# Substitutions in a minibinder against a YfiR family protein

The target, a YfiR family protein from Verrucomicrobiaceae: MIVPFMTRACRKHPWLLVMACFLAIASDVRAQPSKEYQLKAAFLYNFAKFVEWPARSFASPESPFVIGVYRADSFGGELEKAVKGRKIGGHPIVVSLVPSAAAARQTQILFVGAAQDGKLAELKGALQGSPVLTVGESPAFAKQGGMITFALKDNSLRFTIDNGSAEKAGVKISSQLRKLAQRQEGGTKP

The starting 84-residue minibinder: EYYVDVTFEDPDGDEYSVSVPVDKEKQEEVRKIVERYQEDPNSNAFLVFYFEDDNRLYVYIAPLEDEEEARRVLEEILEVVRRR

Predicted starting complex, target first:
């Protein structure tokens, strides 16, 4: 019997060496409530790298990439800060407060805060068939066919993906992003 | 004082975080590293991004299909913050 499992683990999983470097640097940072919406804003912007919209989602090559926030500003300016001066596929990014379910059809990404859980059925009906990536933060949103749902688990921000809902809307979420969501459900340590 | 806060999610979905005090020049160097990887059209093998709050730069890294490249990005950032 030979194998010191630690020697084999170091060769197969080099991030174990990275973990040792983390310990040598010595501080843990945990999520904070104000950090939560900064991180959600960063995720909204970065999701677009891994999502494809059909060409009909844009009126022209110069039309904006609209990130809508449904009915109330959940981000307090953090979303605008995260996307300032940035583009997706050549489209300048615009953040917009979306006051009604009908107006939501004009967005590429729509964020739906948990405070809007009472309006989800209306929103789902208004968006049926529209290529809008819907992103929420409540179990009710996920149950109503929301495409991406944030959740906090052990102070880490996680998300789940309902790929079937995205495909029905003509929004293509990459396999890479879907694999990340799956890992997050399986990997949290206490 | 300035900080770089790095979060790395490993392939099993476990999150590891460190906060390192740095000067402003190191913080800006880390930001540029992340921006370079975000602009690389061949970088679909991992997710990397940052956001800022006050004097803190938060960096998130997760491998997707290339674990060694995600580790290399993390090591490049850590080499900057460990200098001096």
């Amino acid at each position: 019997m030979i194998v010191p499992f630690m020697t084999r683990a170091c060769r197969k999983h080099p991030w174990l060496l990275v973990m040792a470097c983390f310990l040598a640097i010595a501080s843990d940072v945990r999520a904070q409530p104000s950090k939560e919406y900064q991180l959600k804003a960063a995720f909204l912007y970065n999701f677009a790298k891994f999502v494809e919209w059909p060409a009909r989602s844009f009126a022209s090559p110069e039309s904006p990439f609209v990130i809508g926030v449904y009915r109330a500003d959940s981000f307090g300016g953090e979303l605008e800060k995260a996307v300032k001066g940035r583009k997706i596929g050549g489209h300048p990014i615009v953040v917009s407060l979306v006051p009604s379910a009908a107006a939501a059809r004009q967005t590429q990404i729509l964020f739906v805060g948990a405070a809007q859980d009472g309006k989800l059925a209306e929103l789902k009906g208004a968006l049926q068939g529209s290529p809008v990536l819907t992103v929420g933060e409540s179990p009710a949103f996920a149950k109503q066919g929301g495409m991406i749902t944030f959740a906090l688990k052990d102070n880490s921000l996680r998300f789940t993906i309902d790929n079937g809902s995205a495909e029905k809307a003509g929004v293509k979420i990459s396999s890479q992003l879907r694999k990340l969501a799956q890992r997050q459900e399986g990997g949290t340590k206490p | 004082e300035y900080y770089v806060d790095v979060t790395f999610e490993d392939p099993d979905g476990d999150e590891y975080s460190v906060s390192v005090p740095v000067d402003k020049e190191k913080q800006e160097e880390v930001r540029k590293i992340v921006e370079r990887y975000q602009e690389d059209p061949n970088s679909n093998a991992f997710l990397v991004f940052y956001f800022e709050d006050d004097n803190r730069l938060y960096v998130y890294i997760a491998p997707l299909e290339d674990e060694e490249e995600a580790r290399r990005v993390l090591e490049e950032i850590l080499e900057v913050v460990r200098r001096r």

The site was mostly helical, with hydrophobic target residues L39, A42, F43, F50 and L180 accompanied by polar Q38, R86, R183 and Q184. The binder met it mainly through its strands. Nothing here was measured; all structures and effects were predicted.

Each mutant was made from the best design so far, called the parent.

## 1. A62L

A62L was predicted to be unfavorable for binding. Binder A62, on strand 4, had only grazed target L180, and the mutant could not be placed reliably. Leucine's particular shape may have fitted poorly in this parent, which was retained.

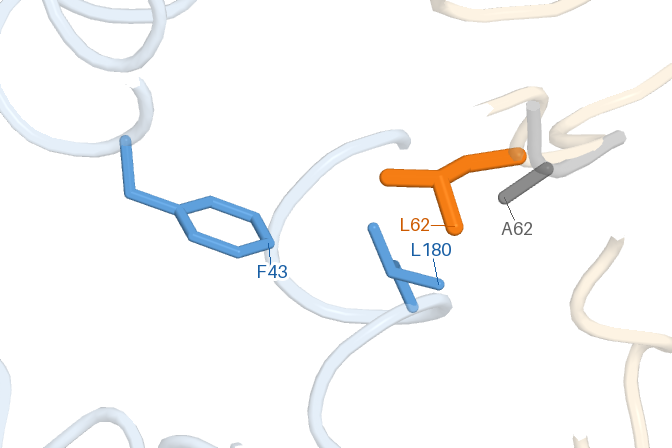
A62L on the parent's pose near target F43 and L180, with the old side chain gray, the new orange and target residues blue. In every panel, a dashed line is a polar contact in that particular model; some don't hold up in repeat predictions, and the text doesn't count them.

## 2. D53H and Y60S

My guess from the prediction is that D53H with Y60S greatly weakened binding. Binder D53 had hydrogen-bonded to target Q38, while binder Y60 lay against target F43. Serine could hardly replace that aromatic surface, but the mutant had no dependable pose and neither substitution was tested alone. Both were dropped.

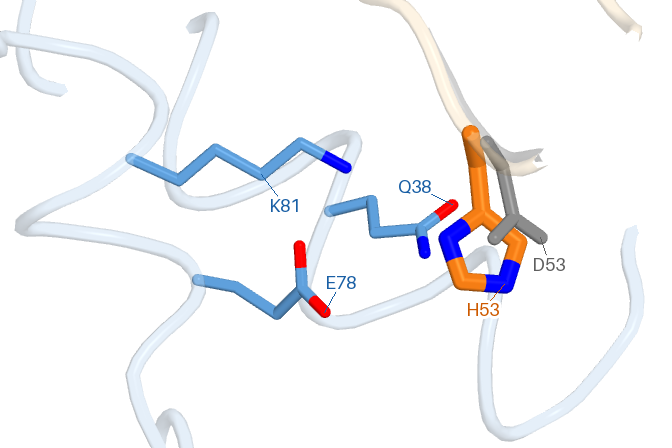
D53H on the parent's pose, with target Q38, E78 and K81.

## 3. F49M and Y58Q

The predicted effect of F49M with Y58Q was strongly detrimental. Binder F49, on strand 3, had nestled among target L39, A42, F43 and N46, and binder Y58 rested on target K35. Exchanging both rings for flexible chains may have cost too much packing. No clear binding mode emerged, and the parent stood.

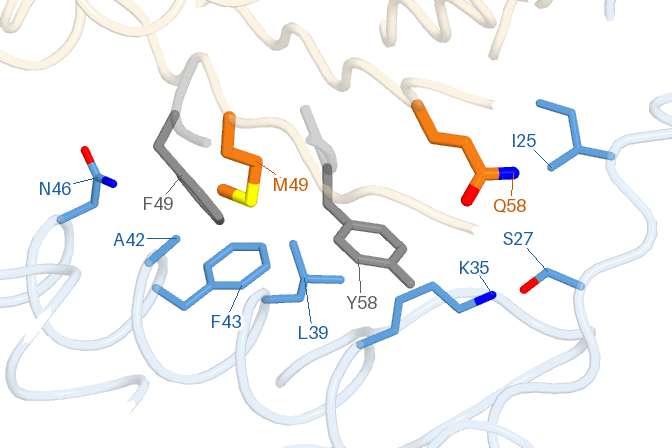
F49M and Y58Q, with target residues including K35, L39, A42 and F43.

## 4. Q38E and D53N

Q38E with D53N: strongly favorable in the prediction. Binder Q38, on helix 1, had merely brushed target N46, K49 and R86. As glutamate it formed a salt bridge with R86, although binder Y50 lost its hydrogen bond to that arginine. Binder N53 preserved the aspartate's hydrogen bond to target Q38, and binder R71 gained packing against target W15.

The new charge pair was a plausible cause, though the substitutions were not separated. Both were carried forward.

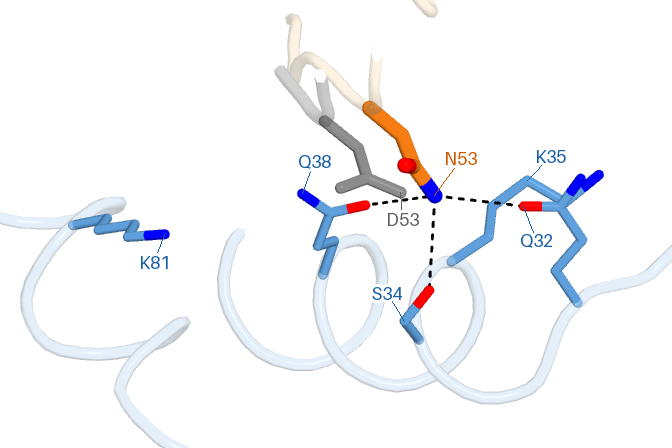
D53N, with target Q32, S34, K35, Q38 and K81.

## 5. F49W and P63D

F49W with P63D was expected to weaken binding greatly. Binder D63 kept proline's backbone hydrogen bond to target R183, but binder W49 only skimmed target A42 and R86. The binder shifted, and its L47 and F51 lost contacts. Tryptophan may have been too bulky for phenylalanine's place. The pair was discarded.

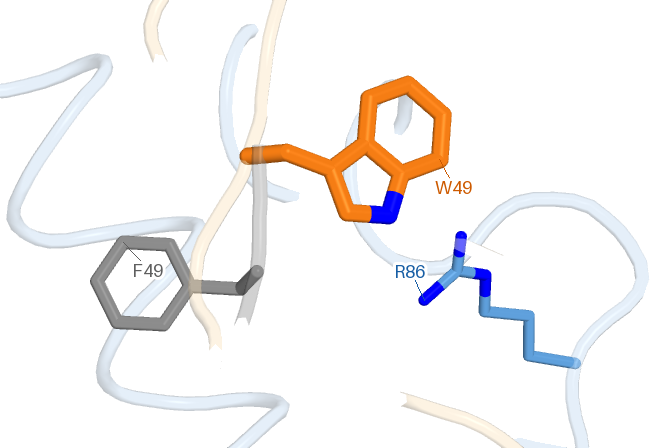
F49W near target R86, with the parent overlaid on the new pose.

## 6. Y16I and P63M

The computed effect of Y16I with P63M was severely detrimental. Binder Y16, on strand 2, had scarcely reached target M19; isoleucine packed against target C10 and L16. Binder M63 retained the backbone bond to target R183. In the altered pose, binder D10 engaged target K12 and H13, while binder E65 released target Q176. The new contacts apparently did not compensate for the rearrangement, and the parent remained.

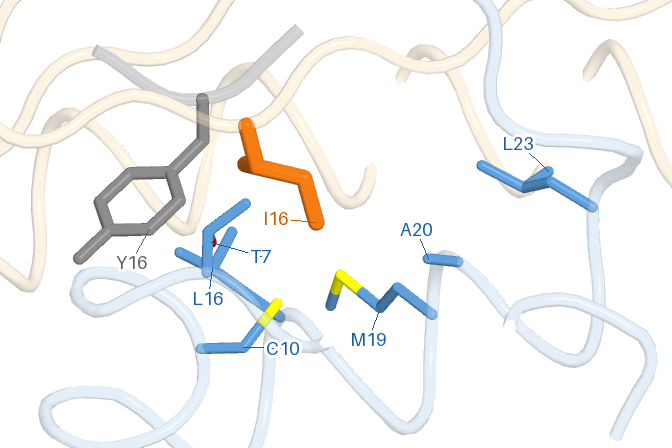
Y16I, with target residues including C10, L16 and M19.

## 7. L64Q

L64Q against this target: predicted to be very unfavorable. Binder L64, in a loop, had packed against target F50, Q176 and L180. The mutant gave no trustworthy pose, but a polar amide probably suited this largely hydrophobic patch poorly. Leucine was kept.

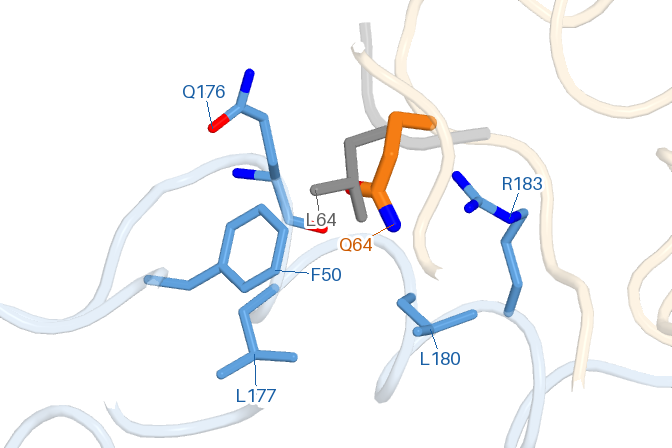
L64Q, with target F50, Q176, L177, L180 and R183.

## 8. D5S and R56K

My reading of the prediction is that D5S with R56K left binding about unchanged. Binder D5 had only glanced off target V29, and binder S5, R56 and K56 made no lasting target contact. These strand positions seemed peripheral, and the parent was retained.

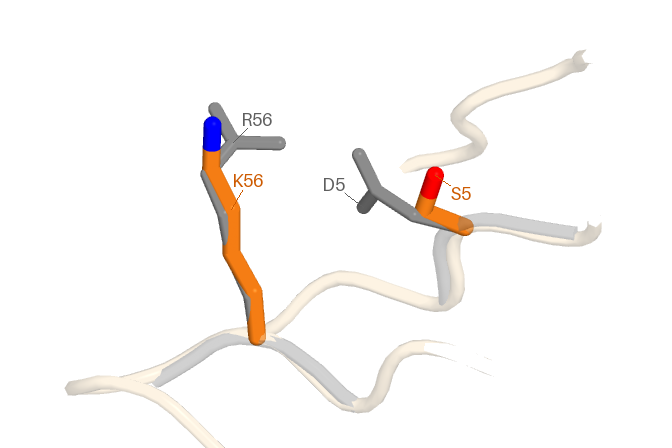
D5S and R56K, with the parent overlaid on the new pose and no target residue near enough to draw.

## 9. E9F

The modelled effect of E9F on binding was detrimental. In the parent, E9 on strand 1 formed a salt bridge with target R183 and a hydrogen bond with target Q184. Phenylalanine could supply neither and hardly met target L157 and Q184. That loss probably outweighed new packing by binder Y60 and A62. Glutamate stayed.

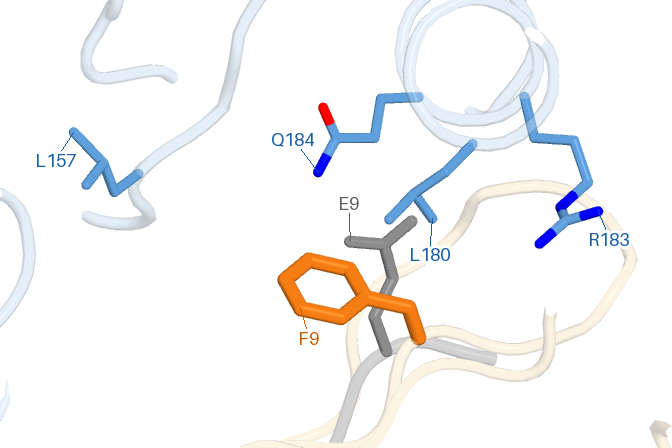
E9F, with target L157, L180, R183 and Q184.

## 10. P11Y

P11Y was predicted to be favorable. The binder's loop proline had made marginal contact with target R183, whereas tyrosine packed against it, perhaps because an aromatic ring offers arginine a broad, flat surface. The pose changed, costing binder E9 its salt bridge and binder R71 its contact with target W15. This mutant became the parent.

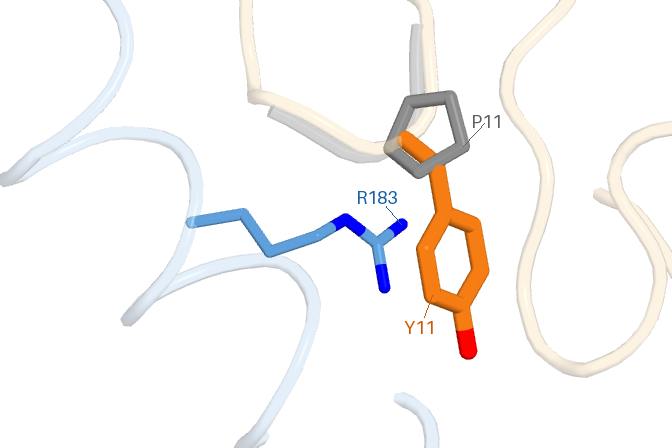
P11Y beside target R183.

## 11. D12Y and F49E

My guess from the model is that D12Y with F49E sharply weakened binding. Binder position 12 remained in faint contact near target G187. Binder E49 lost phenylalanine's packing, and the binder moved, bringing its F46 against target F43. The cost of burying a carboxylate was a likely contributor. Neither substitution was kept.

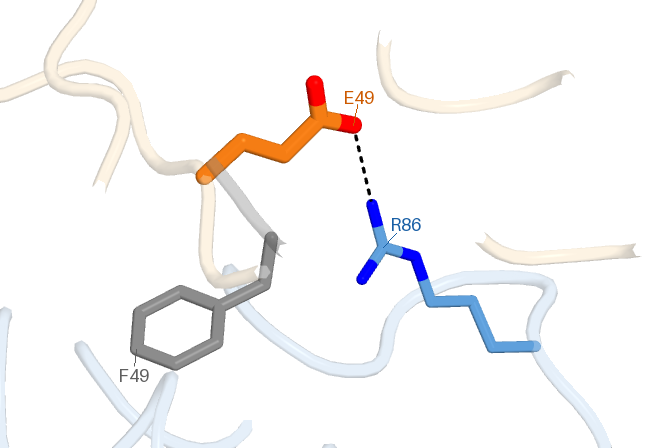
F49E near target R86, with the parent overlaid on the new pose.

## 12. N53Y and Y60I

The predicted effect of N53Y with Y60I was highly detrimental. The pair replaced a compact binder amide bonded to target Q38 and a binder ring lying on target F43. Without a reliable pose, crowding at the former could not be distinguished from lost packing at the latter. The parent stood.

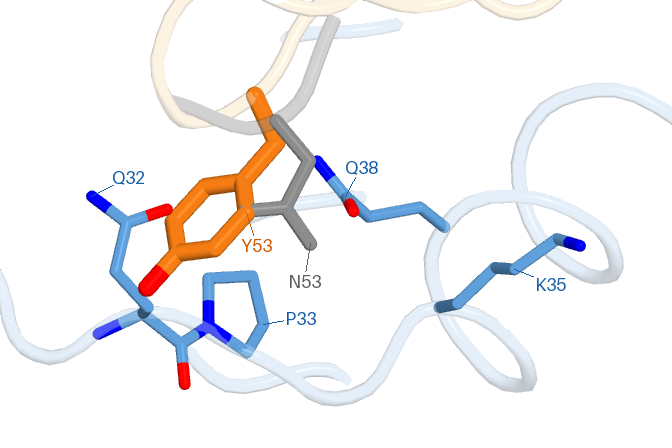
N53Y on the parent's pose, with target Q32, P33, K35 and Q38.

## 13. E15F and F49M

E15F with F49M: computed to be strongly unfavorable. Binder E15 had hydrogen-bonded to target S156; in a displaced pose, F15 instead met target F43 and L180. Binder M49 only brushed target A42 and R86, and binder E9 and Y11 lost contacts. The new ring may have competed for the surface that binder F49 vacated. Both substitutions were dropped.

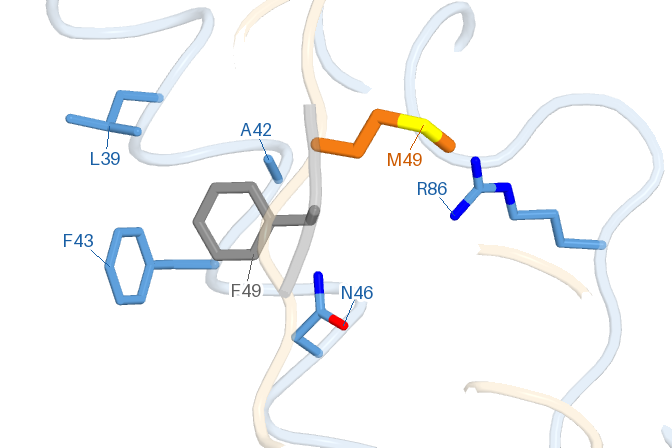
F49M, with target L39, A42, F43, N46 and R86.

## 14. Y11F and A62I

Y11F with A62I was expected to strengthen binding. Binder F11 still lay against target R183, suggesting that the hydroxyl was dispensable. Binder I62 reached target F43 in addition to alanine's partner, L180. Binder E9 regained its salt bridge, and the backbone of binder D10 bonded to target R183, though some packing elsewhere was lost.

Isoleucine branches closer to the backbone than leucine and favors strands, which might explain the contrast with A62L. However, the parent differed and Y11F came with it. Both substitutions were carried forward.

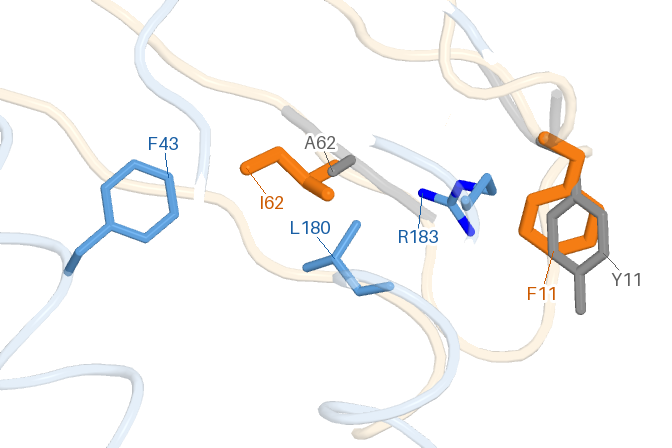
A62I and Y11F near target F43, L180 and R183, with the parent overlaid on the new pose.

## 15. F11P and F49A

The modelled effect of F11P with F49A was severely detrimental. Binder P11 made a backbone hydrogen bond to target R183 in place of ring packing, and binder A49 had no persistent contact. The binder shifted, its D10 turning to target K12 and H13. Alanine was probably too small to cover target L39, A42 and F43. The parent remained.

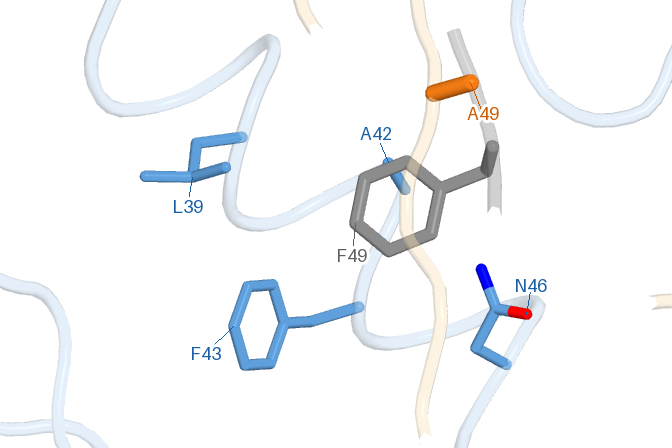
F49A, with target L39, A42, F43 and N46.

## 16. E38K and E67Q

E38K with E67Q: very unfavorable in the prediction. Binder K38 put a positive charge beside target R86, where glutamate had formed a salt bridge. The pose moved, binder E35 paired with that arginine, and binder L47 left target F50. Binder position 67 made no stable contact before or after, so charge reversal was the likelier cause. The pair was discarded.

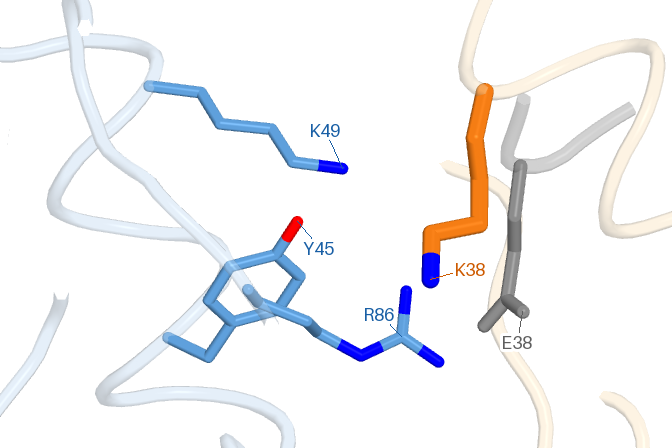
E38K, with target Y45, K49 and R86.

## 17. F8L and E67N

My guess from the prediction is that F8L with E67N weakened binding. Unlike phenylalanine, binder L8 on strand 1 packed against target W15 and M19, while binder position 67 stayed uninvolved. The shifted pose added other contacts but lost binder E65's packing against target Q176. The contacts did not clearly explain the result, and the parent was kept.

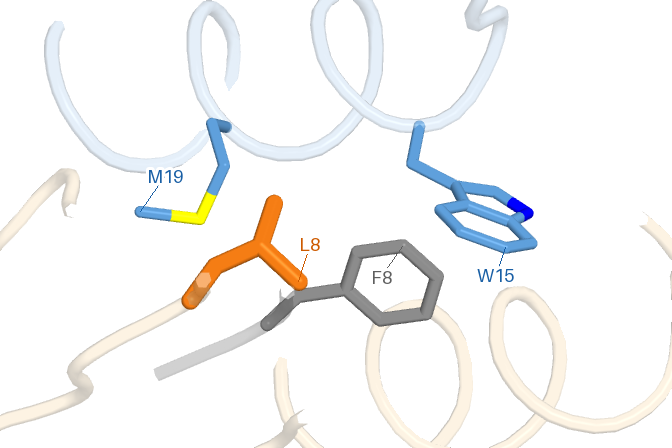
F8L, with target W15 and M19.

## The final design

The best design was mutant 14, carrying P11F, Q38E, D53N and A62I relative to the start. It was predicted to bind far better than the starting design, with a confidently modelled interface.

Its sequence: EYYVDVTFEDFDGDEYSVSVPVDKEKQEEVRKIVERYEEDPNSNAFLVFYFENDNRLYVYIIPLEDEEEARRVLEEILEVVRRR

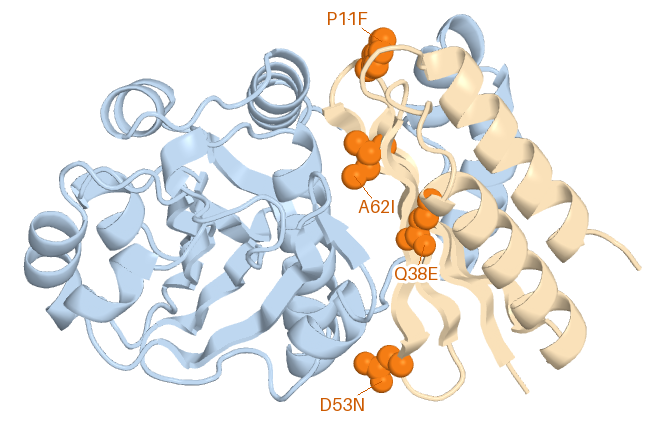
The final complex, with the target pale blue, the binder pale orange and side chains that differ from the start as orange spheres.

## What this target wanted

The predictions favored a hydrophobic center: binder F49 against target L39, A42 and F43, binder I62 against target F43 and L180, and binder L64 against target F50 and L180. Binder L47, F51, Y58 and Y60 extended this surface.

Around it, they favored acidic side chains at binder positions 9 and 38, facing target R183 and R86 respectively. An aromatic ring at binder position 11 suited target R183, and a compact hydrogen-bonding residue at binder position 53 suited target Q38.

They argued against glutamine at binder position 64, phenylalanine at 9, leucine at 62 and probably a positive charge at 38. Every mutant replacing binder F49 or Y60 was also predicted to be much worse, although each carried a second substitution. New contacts were generally a poor trade when the central packing was lost.